Engineer: The target is a flavin reductase like domain-containing protein from Actinomycetes.

Target sequence: MSIHSTNPFADPVNEPARQLRGRLGARVTVWAAGELDDDAAGLTVSSMMAVPGDPWRITGLVNVDSELVEVIAETGRAAITLLNGPDEEISDTFSGALPSLGGPFRRGDWVDSQWGPRLTDRTWAGIEIEETRPLGWLLQVTGALRHVGIADDPAPLHHIRGRYRAL

Starting minibinder: MTEEEAIEKAIRIIKEAKEIMEKLKTEDFTLDEKLMILKKYRRRAKNALWRGFLPKEELIELIEELQKAISDVKKAKAQVEYEKKYLGL

Here is the predicted structure of the unmutated complex.
Amino acid sequence: MSIHSTNPFADPVNEPARQLRGRLGARVTVWAAGELDDDAAGLTVSSMMAVPGDPWRITGLVNVDSELVEVIAETGRAAITLLNGPDEEISDTFSGALPSLGGPFRRGDWVDSQWGPRLTDRTWAGIEIEETRPLGWLLQVTGALRHVGIADDPAPLHHIRGRYRAL
Amino acid sequence: MTEEEAIEKAIRIIKEAKEIMEKLKTEDFTLDEKLMILKKYRRRAKNALWRGFLPKEELIELIEELQKAISDVKKAKAQVEYEKKYLGL
């Protein structure tokens, strides 16, 4: 497990704040940017919100040292895929909990989009980055919601109290 | 992408990275620009290596060179910040 918050599910110390975060639960997503056959990077993200407005916005918390942040700084765009029950290993790959021979995008049916790589047959979004700012130990990344692809998502993947749950 | 296309892309990445590293030595780039460019090529090289692109040995060597260059730029940035803060430069 990463010790610098690249794994949103790490909970190695039983402190009350971490227990609170675990009990809140979170839908598991992957944010990715760049191009698959070139410079793509991605990161498992569970601390995010969809914010109503004109336009709607997405804001999420990511590790400041991640390659995802490097690519977002260059492109100004990201794709967000909502994960489902079969996707636990994909989530572990992009959180750093599971090593991935052949790179992190080997697992799953990834395709490029205008905003970055996304998985097929899952709800996903494309955002244009408007702002980043430090928040605690993380970087808050906020972007305008430019595209939404809706899928059935028959078993939405969540992480709650240190465990994956497909609802 | 076909295996042939992947191999051609890996060879192109190596050539471009070596060319850009020379340009970074000889042309006027800020330290932040150098860092951004070097990191981009490191990601490109790592992704090519992960997909099994040939030539594997040259990609490994390139990644090592890029990591050294990134370290050198980071040291230069730290020295500039030290001089500004403590030496008034």

Analyst: All structures and binding changes here are computed predictions, not laboratory measurements.

Engineer: The first design is M1Q/K39R. The binder's M1 lies against target D37, while its K39, in helix 2, packs and forms a salt bridge with target E70. Do the changes impair binding?

Analyst: No, predicted binding improves, and this becomes the running best. Q1 has no stable contact, and R39 keeps both interactions with E70. Binder K9 gains a salt bridge to target D37, and binder N47 settles against target D38. Arginine's broad charged group may suit E70, though neither change is isolated.

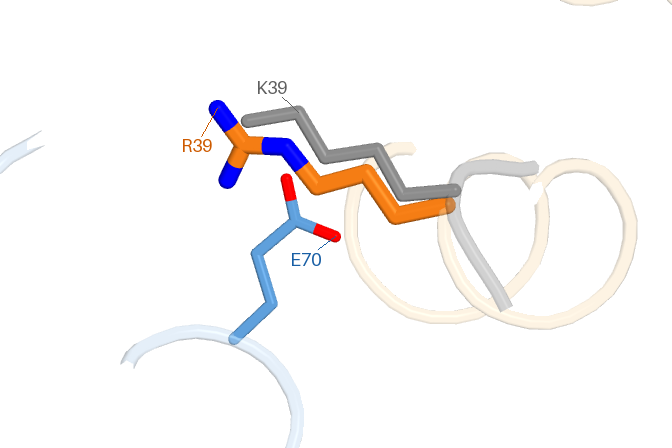
K39R beside target E70, with the old side chain gray, the new one orange and target residues blue. Dashes in these pictures mark polar contacts in a single prediction; the text counts only contacts that most of the models share.

Engineer: Binder W50, in helix 2, rests on the target's G102, G103 and P104 loop. Binder E57, in helix 3, has no lasting contact. Does W50R/E57K do anything to binding?

Analyst: Yes, it strengthens predicted binding, and both changes carry forward. R50 forms a salt bridge with target E67 and backbone-to-backbone hydrogen bonds with G102 and G103, although the contacts K9 and N47 just gained disappear. K57 stays off the target. The new charge pair is a plausible cause, but K57 may also help by making the binder more positive toward an acidic surface.

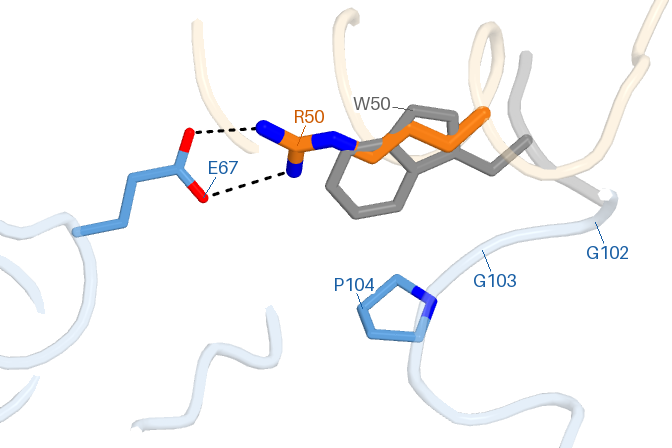
W50R with target E67, G102, G103 and P104.

Engineer: Binder R51, also in helix 2, only grazes target L36, D37 and G102. Would R51S give the target a stronger partner?

Analyst: No, a much weaker one in the prediction. S51 makes no stable contact, and binder N47 loses its hydrogen bond to the backbone of target A40. Arginine's reach and charge seem to matter more than its light contacts suggest.

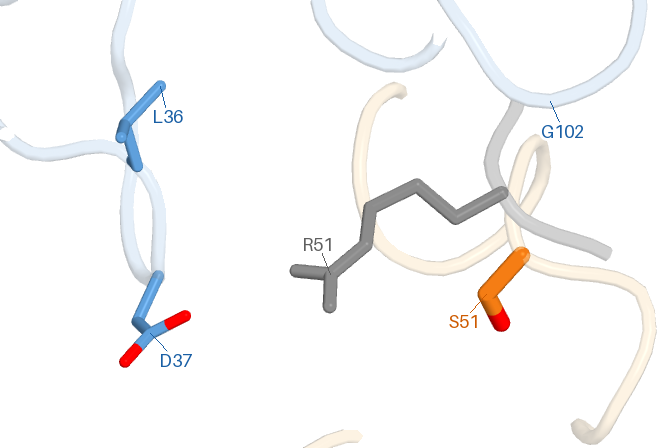
R51S with target L36, D37 and G102.

Engineer: Binder Q1, in the terminal loop, has no steady partner. If Q1M were the only difference from the running best, would binding stay the same?

Analyst: No, it is predicted to increase, so methionine returns in the new running best. M1 has no steady partner either, so the contacts don't explain the gain. It does hint that K39R was the useful half of the first design.

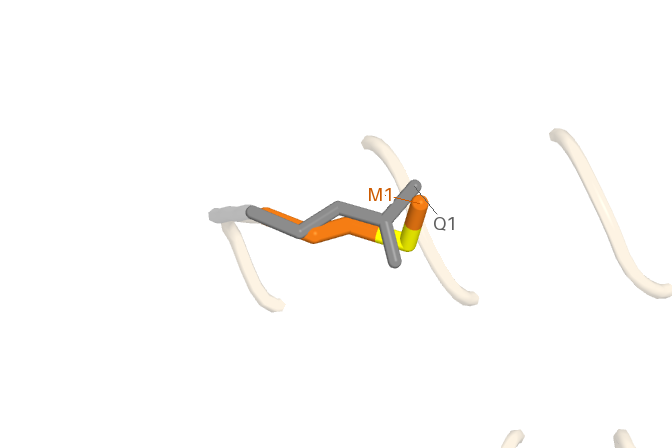
Q1M, with no target residue near enough to draw.

Engineer: Binder R42 pairs with target E70, while R50 pairs with E67 and bonds to the G103 backbone. Is R42Q/R50V a tighter or a looser binder?

Analyst: Far looser, as modelled. The pose shifts, Q42 has no stable contact, and V50 lies against target G102, G103 and R106. Binder K40 and R43 also lose their salt bridges to target D39. Removing two positive charges probably outweighs the new packing, but their shares can't be separated.

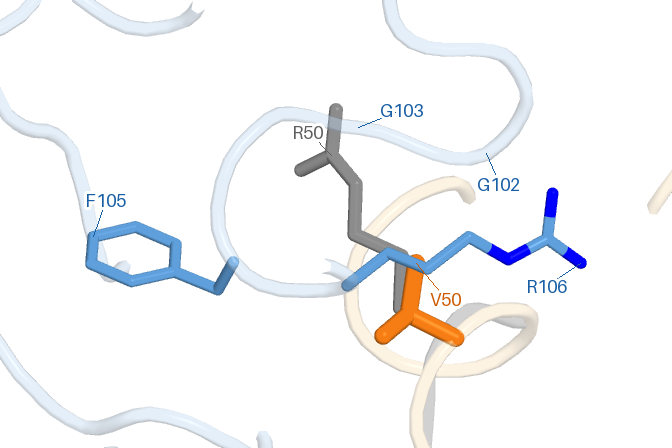
R50V with target G102, G103, F105 and R106, the old binder overlaid on the new pose.

Engineer: Binder R39 holds target E70. Binder R43, in the same helix, forms salt bridges with target D39, E70 and E74 and packs against D39, E67, E70 and V71. Does R39N/R43N impair binding?

Analyst: Yes, predicted binding is severely impaired, and no reliable arrangement emerges. Asparagine is short and neutral, so it probably cannot stand in for arginines among those carboxylates.

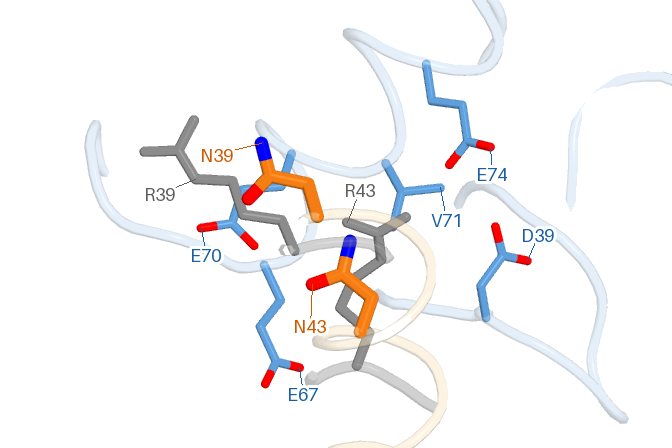
R39N/R43N with target D39, E67, E70, V71 and E74.

Engineer: Binder E19, in helix 1, has no regular contact, and R50 engages target E67 and G103. Does E19K/R50W have any effect?

Analyst: Yes, it greatly weakens predicted binding. K19 stays clear of the target, and W50 returns to the G102 to P104 loop. Binder K46 picks up the E67 salt bridge, but N47 loses its bond to target A40. This fits a preference for arginine at 50, although E19K could contribute.

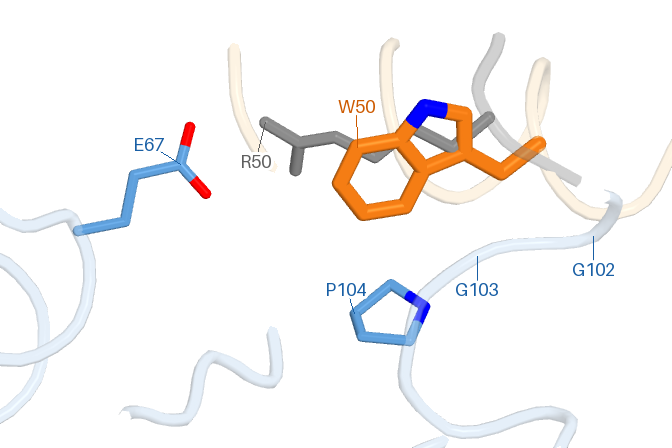
R50W with target E67, G102, G103 and P104.

Engineer: Binder K40, in helix 2, bridges target D39 and E74 and packs on the latter. Does K40R make a stronger partner?

Analyst: No, a far weaker one is expected. R40 keeps only the E74 salt bridge. Binder M1 and K46 gain contacts, but R50 loses its bond to target G103 and R51 loses a salt bridge it has with target D37 in the running best. The charge is unchanged, so lysine's slimmer tip may simply fit better between the two acids.

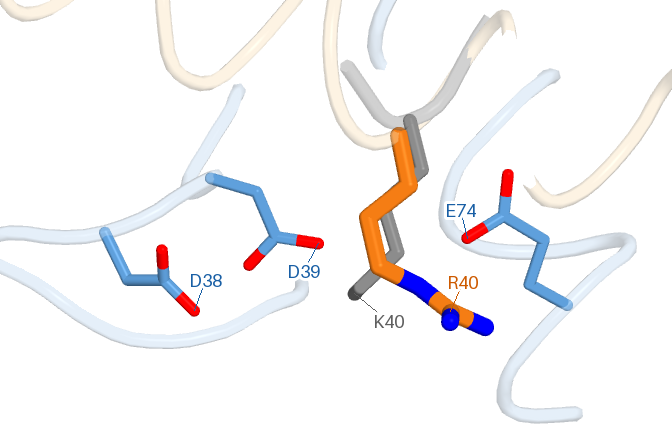
K40R with target D38, D39 and E74.

Engineer: Binder K46, in helix 2, just brushes target E67. With K46E alone, would binding remain the same?

Analyst: No, it would decrease, according to the prediction. The pose moves, E46 rests against target G103, and binder K40 loses its salt bridge to target D39. Repulsion from E67 may be what displaces the helix.

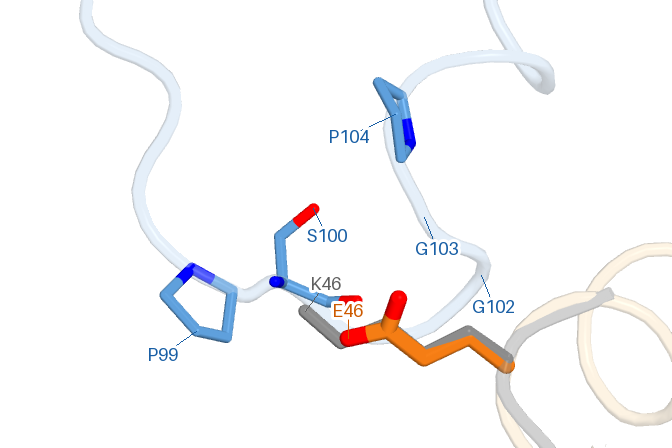
K46E with target P99, S100, G102, G103 and P104, the old binder overlaid on the new pose.

Engineer: Binder R43 links target D39, E70 and E74. Is the R43H variant tighter or looser than the running best?

Analyst: Much looser by prediction, with no dependable pose. Histidine is shorter and mostly uncharged, so it is unlikely to hold three acids together. This single change shows how much rests on position 43.

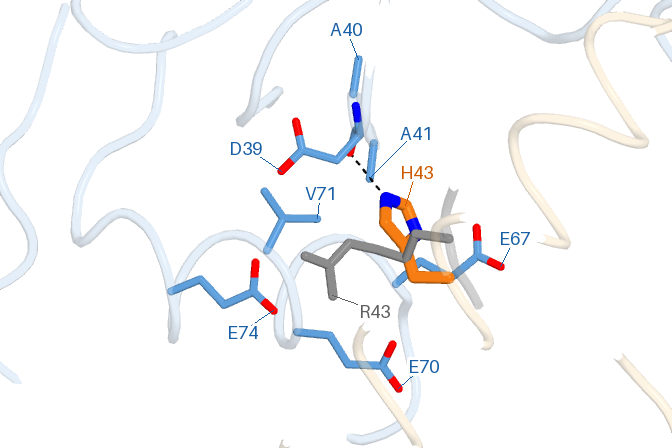
R43H with target D39, E67, E70, V71 and E74.

Engineer: Binder M36, in helix 2, leans on target E74, one of R43's acidic partners. Does M36L/R43Q harm binding?

Analyst: Yes, the predicted loss is large, and the binder's placement is uncertain. Glutamine can hydrogen bond but offers no charge at 43. That could account for the result, leaving the effect of L36 unknown.

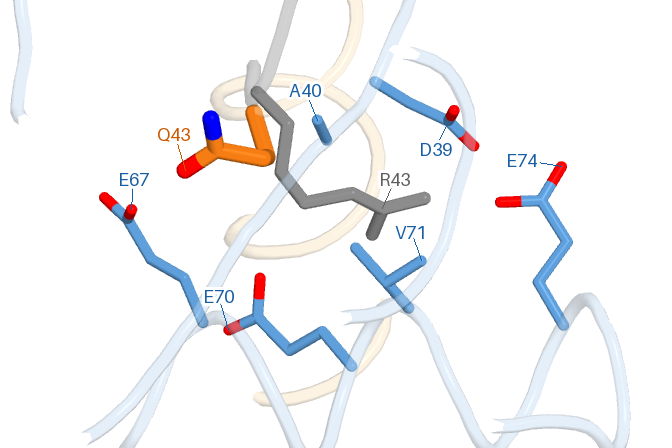
R43Q with target D39, A40, E67, E70, V71 and E74.

Engineer: Binder K9, in helix 1, hydrogen bonds to the backbone of target D37. Binder N47, in helix 2, does so with D38 and A40. Does K9M/N47K alter binding?

Analyst: Yes, it sharply weakens computed binding, and no trustworthy pose remains. Methionine cannot donate K9's side-chain hydrogen bond, and lysine lacks N47's amide. Either could be responsible.

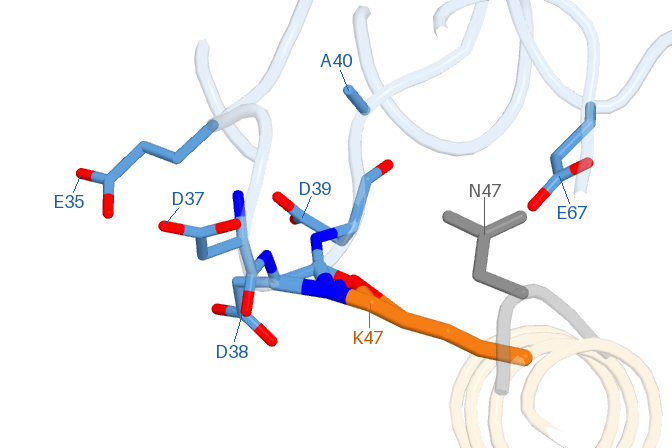
N47K with target E35, D37, D38, D39, A40 and E67.

Engineer: Binder M36 sits on target E74, and K46 lightly touches E67. Would M36F/K46R give the target a stronger partner?

Analyst: No, the modelled partner is far weaker and has no settled position. Both side chains are bulkier and might crowd the target's helix, but without a reliable structure that is speculation.

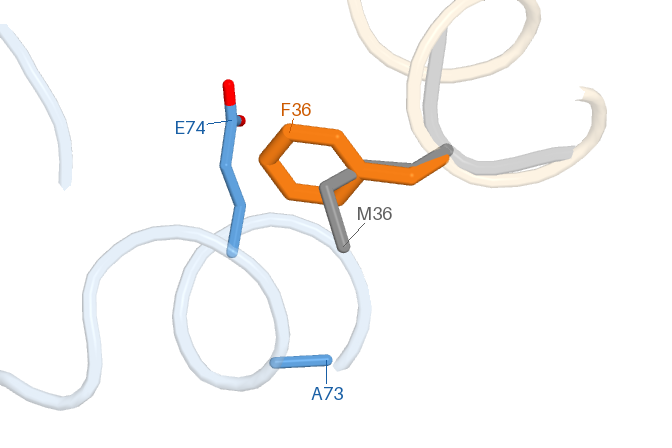
M36F with target A73 and E74, the variant overlaid on the earlier pose.

Engineer: If N47K were the only change, at the binder residue that bonds to the backbone of target D38 and A40, would binding be unchanged?

Analyst: No, it is predicted to fall steeply, again without a credible pose. N47K is therefore damaging even without K9M. This spot seems to need a compact amide matched to the loop's backbone, and extra positive charge is no substitute.

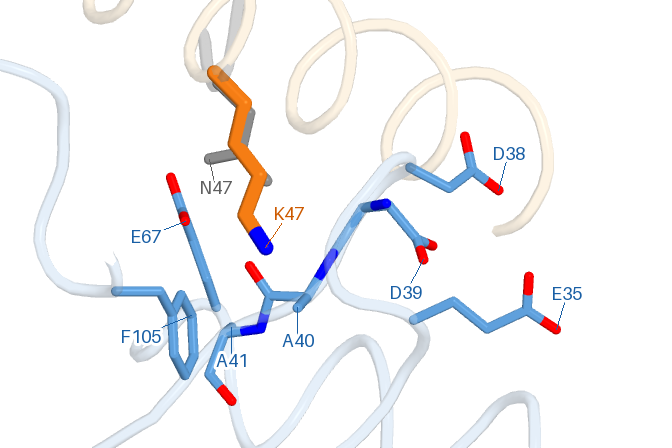
N47K with target E35, D38, D39, A40, A41, E67 and F105, the variant overlaid on the earlier pose.

Engineer: Besides its three salt bridges, binder R43 packs against target V71. Is R43L tighter or looser?

Analyst: Far looser in the prediction, with no convincing placement. Leucine might suit valine, but it would leave the surrounding acids without their shared positive partner.

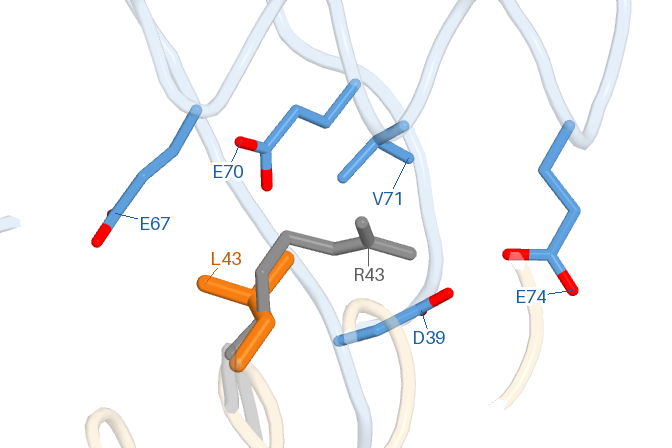
R43L with target D39, E67, E70, V71 and E74.

Engineer: Binder R51 forms a salt bridge with target D37. Does R51K impair binding?

Analyst: Yes, predicted binding drops a great deal. K51 hydrogen bonds to the backbone of target L36 instead. As at position 40, charge alone seems insufficient, though here it is arginine's length and forked tip that appear to fit.

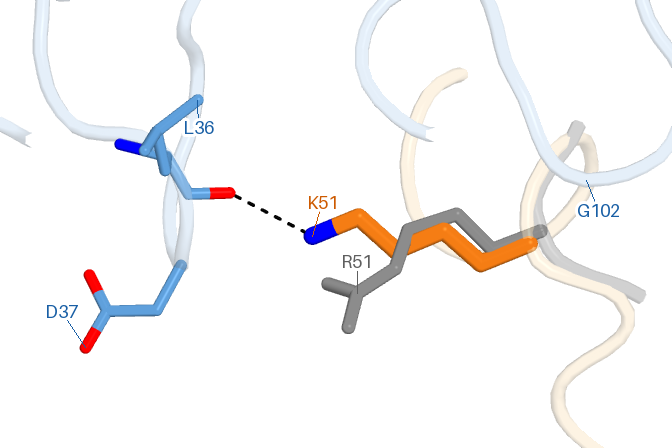
R51K with target L36, D37 and G102.

Engineer: Binder K9 bonds to the backbone of target D37, and R43 sits among target D39, E70 and E74. Does K9V/R43Y do anything to binding?

Analyst: Yes, it weakens predicted binding drastically, and the pose is unresolved. Tyrosine's neutral ring probably shares the shortcoming of the other replacements at 43, so little can be concluded about V9.

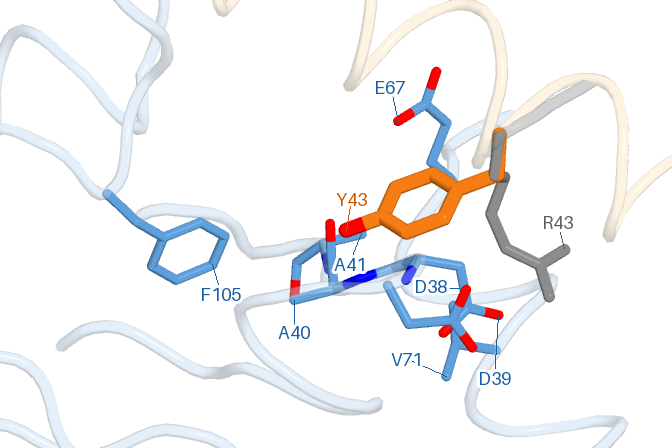
R43Y with target D38, D39, A40, A41, E67, V71 and F105, the variant overlaid on the earlier pose.

Engineer: Would R51H, at the binder arginine paired with target D37, make a stronger partner than the running best?

Analyst: No, a much weaker one is predicted. H51 has no lasting contact, the binder shifts, and its M36 and K40 stop packing against target E74. Like serine and lysine, histidine seems unable to reproduce arginine's hold on D37.

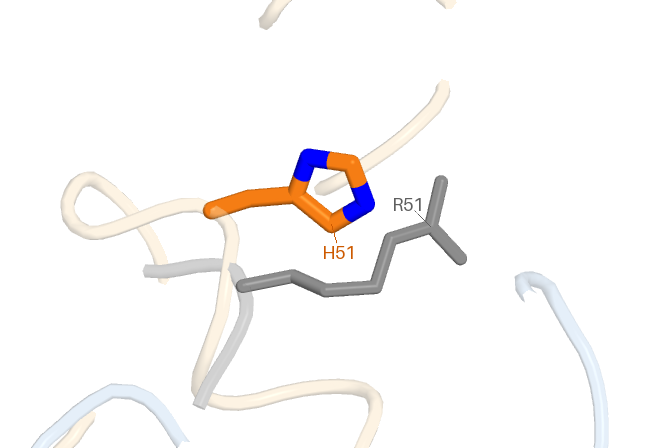
R51H, the old binder overlaid on the new pose, with no target residue near enough to draw.

Engineer: Which design is best overall?

Analyst: The one from the fourth design, which differs from the start by K39R/W50R/E57K. Its interface is modelled with confidence, and its predicted binding is far better than the starting design's.

Final sequence: MTEEEAIEKAIRIIKEAKEIMEKLKTEDFTLDEKLMILRKYRRRAKNALRRGFLPKKELIELIEELQKAISDVKKAKAQVEYEKKYLGL

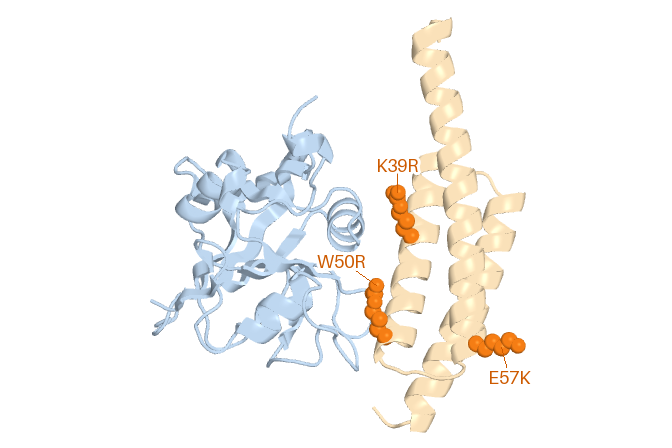
The final complex, with the target pale blue, the binder pale orange and side chains that differ from the start as orange spheres.

Engineer: What does this target want from a binder?

Analyst: The predictions favor a positively charged helix facing the target's acidic D37 to D39 loop and its E67, E70 and E74 helix. On the binder, the clearest preferences are arginine at 43 to join D39, E70 and E74, arginine at 51 for D37, lysine at 40 between D39 and E74, and asparagine at 47 for the D38 and A40 backbone.

They also favor arginines at 39 and 42 for target E70 and at 50 for E67, though that evidence comes from paired changes. Binder K9 and R44 contact the acidic loop and M36 covers target E74, but their individual importance is untested.

The predictions argue against neutral residues at 43, an acid at 46 and lysine at 47. They also warn against treating lysine and arginine as interchangeable, since positions 40 and 51 appear to need the right shape as well as the charge.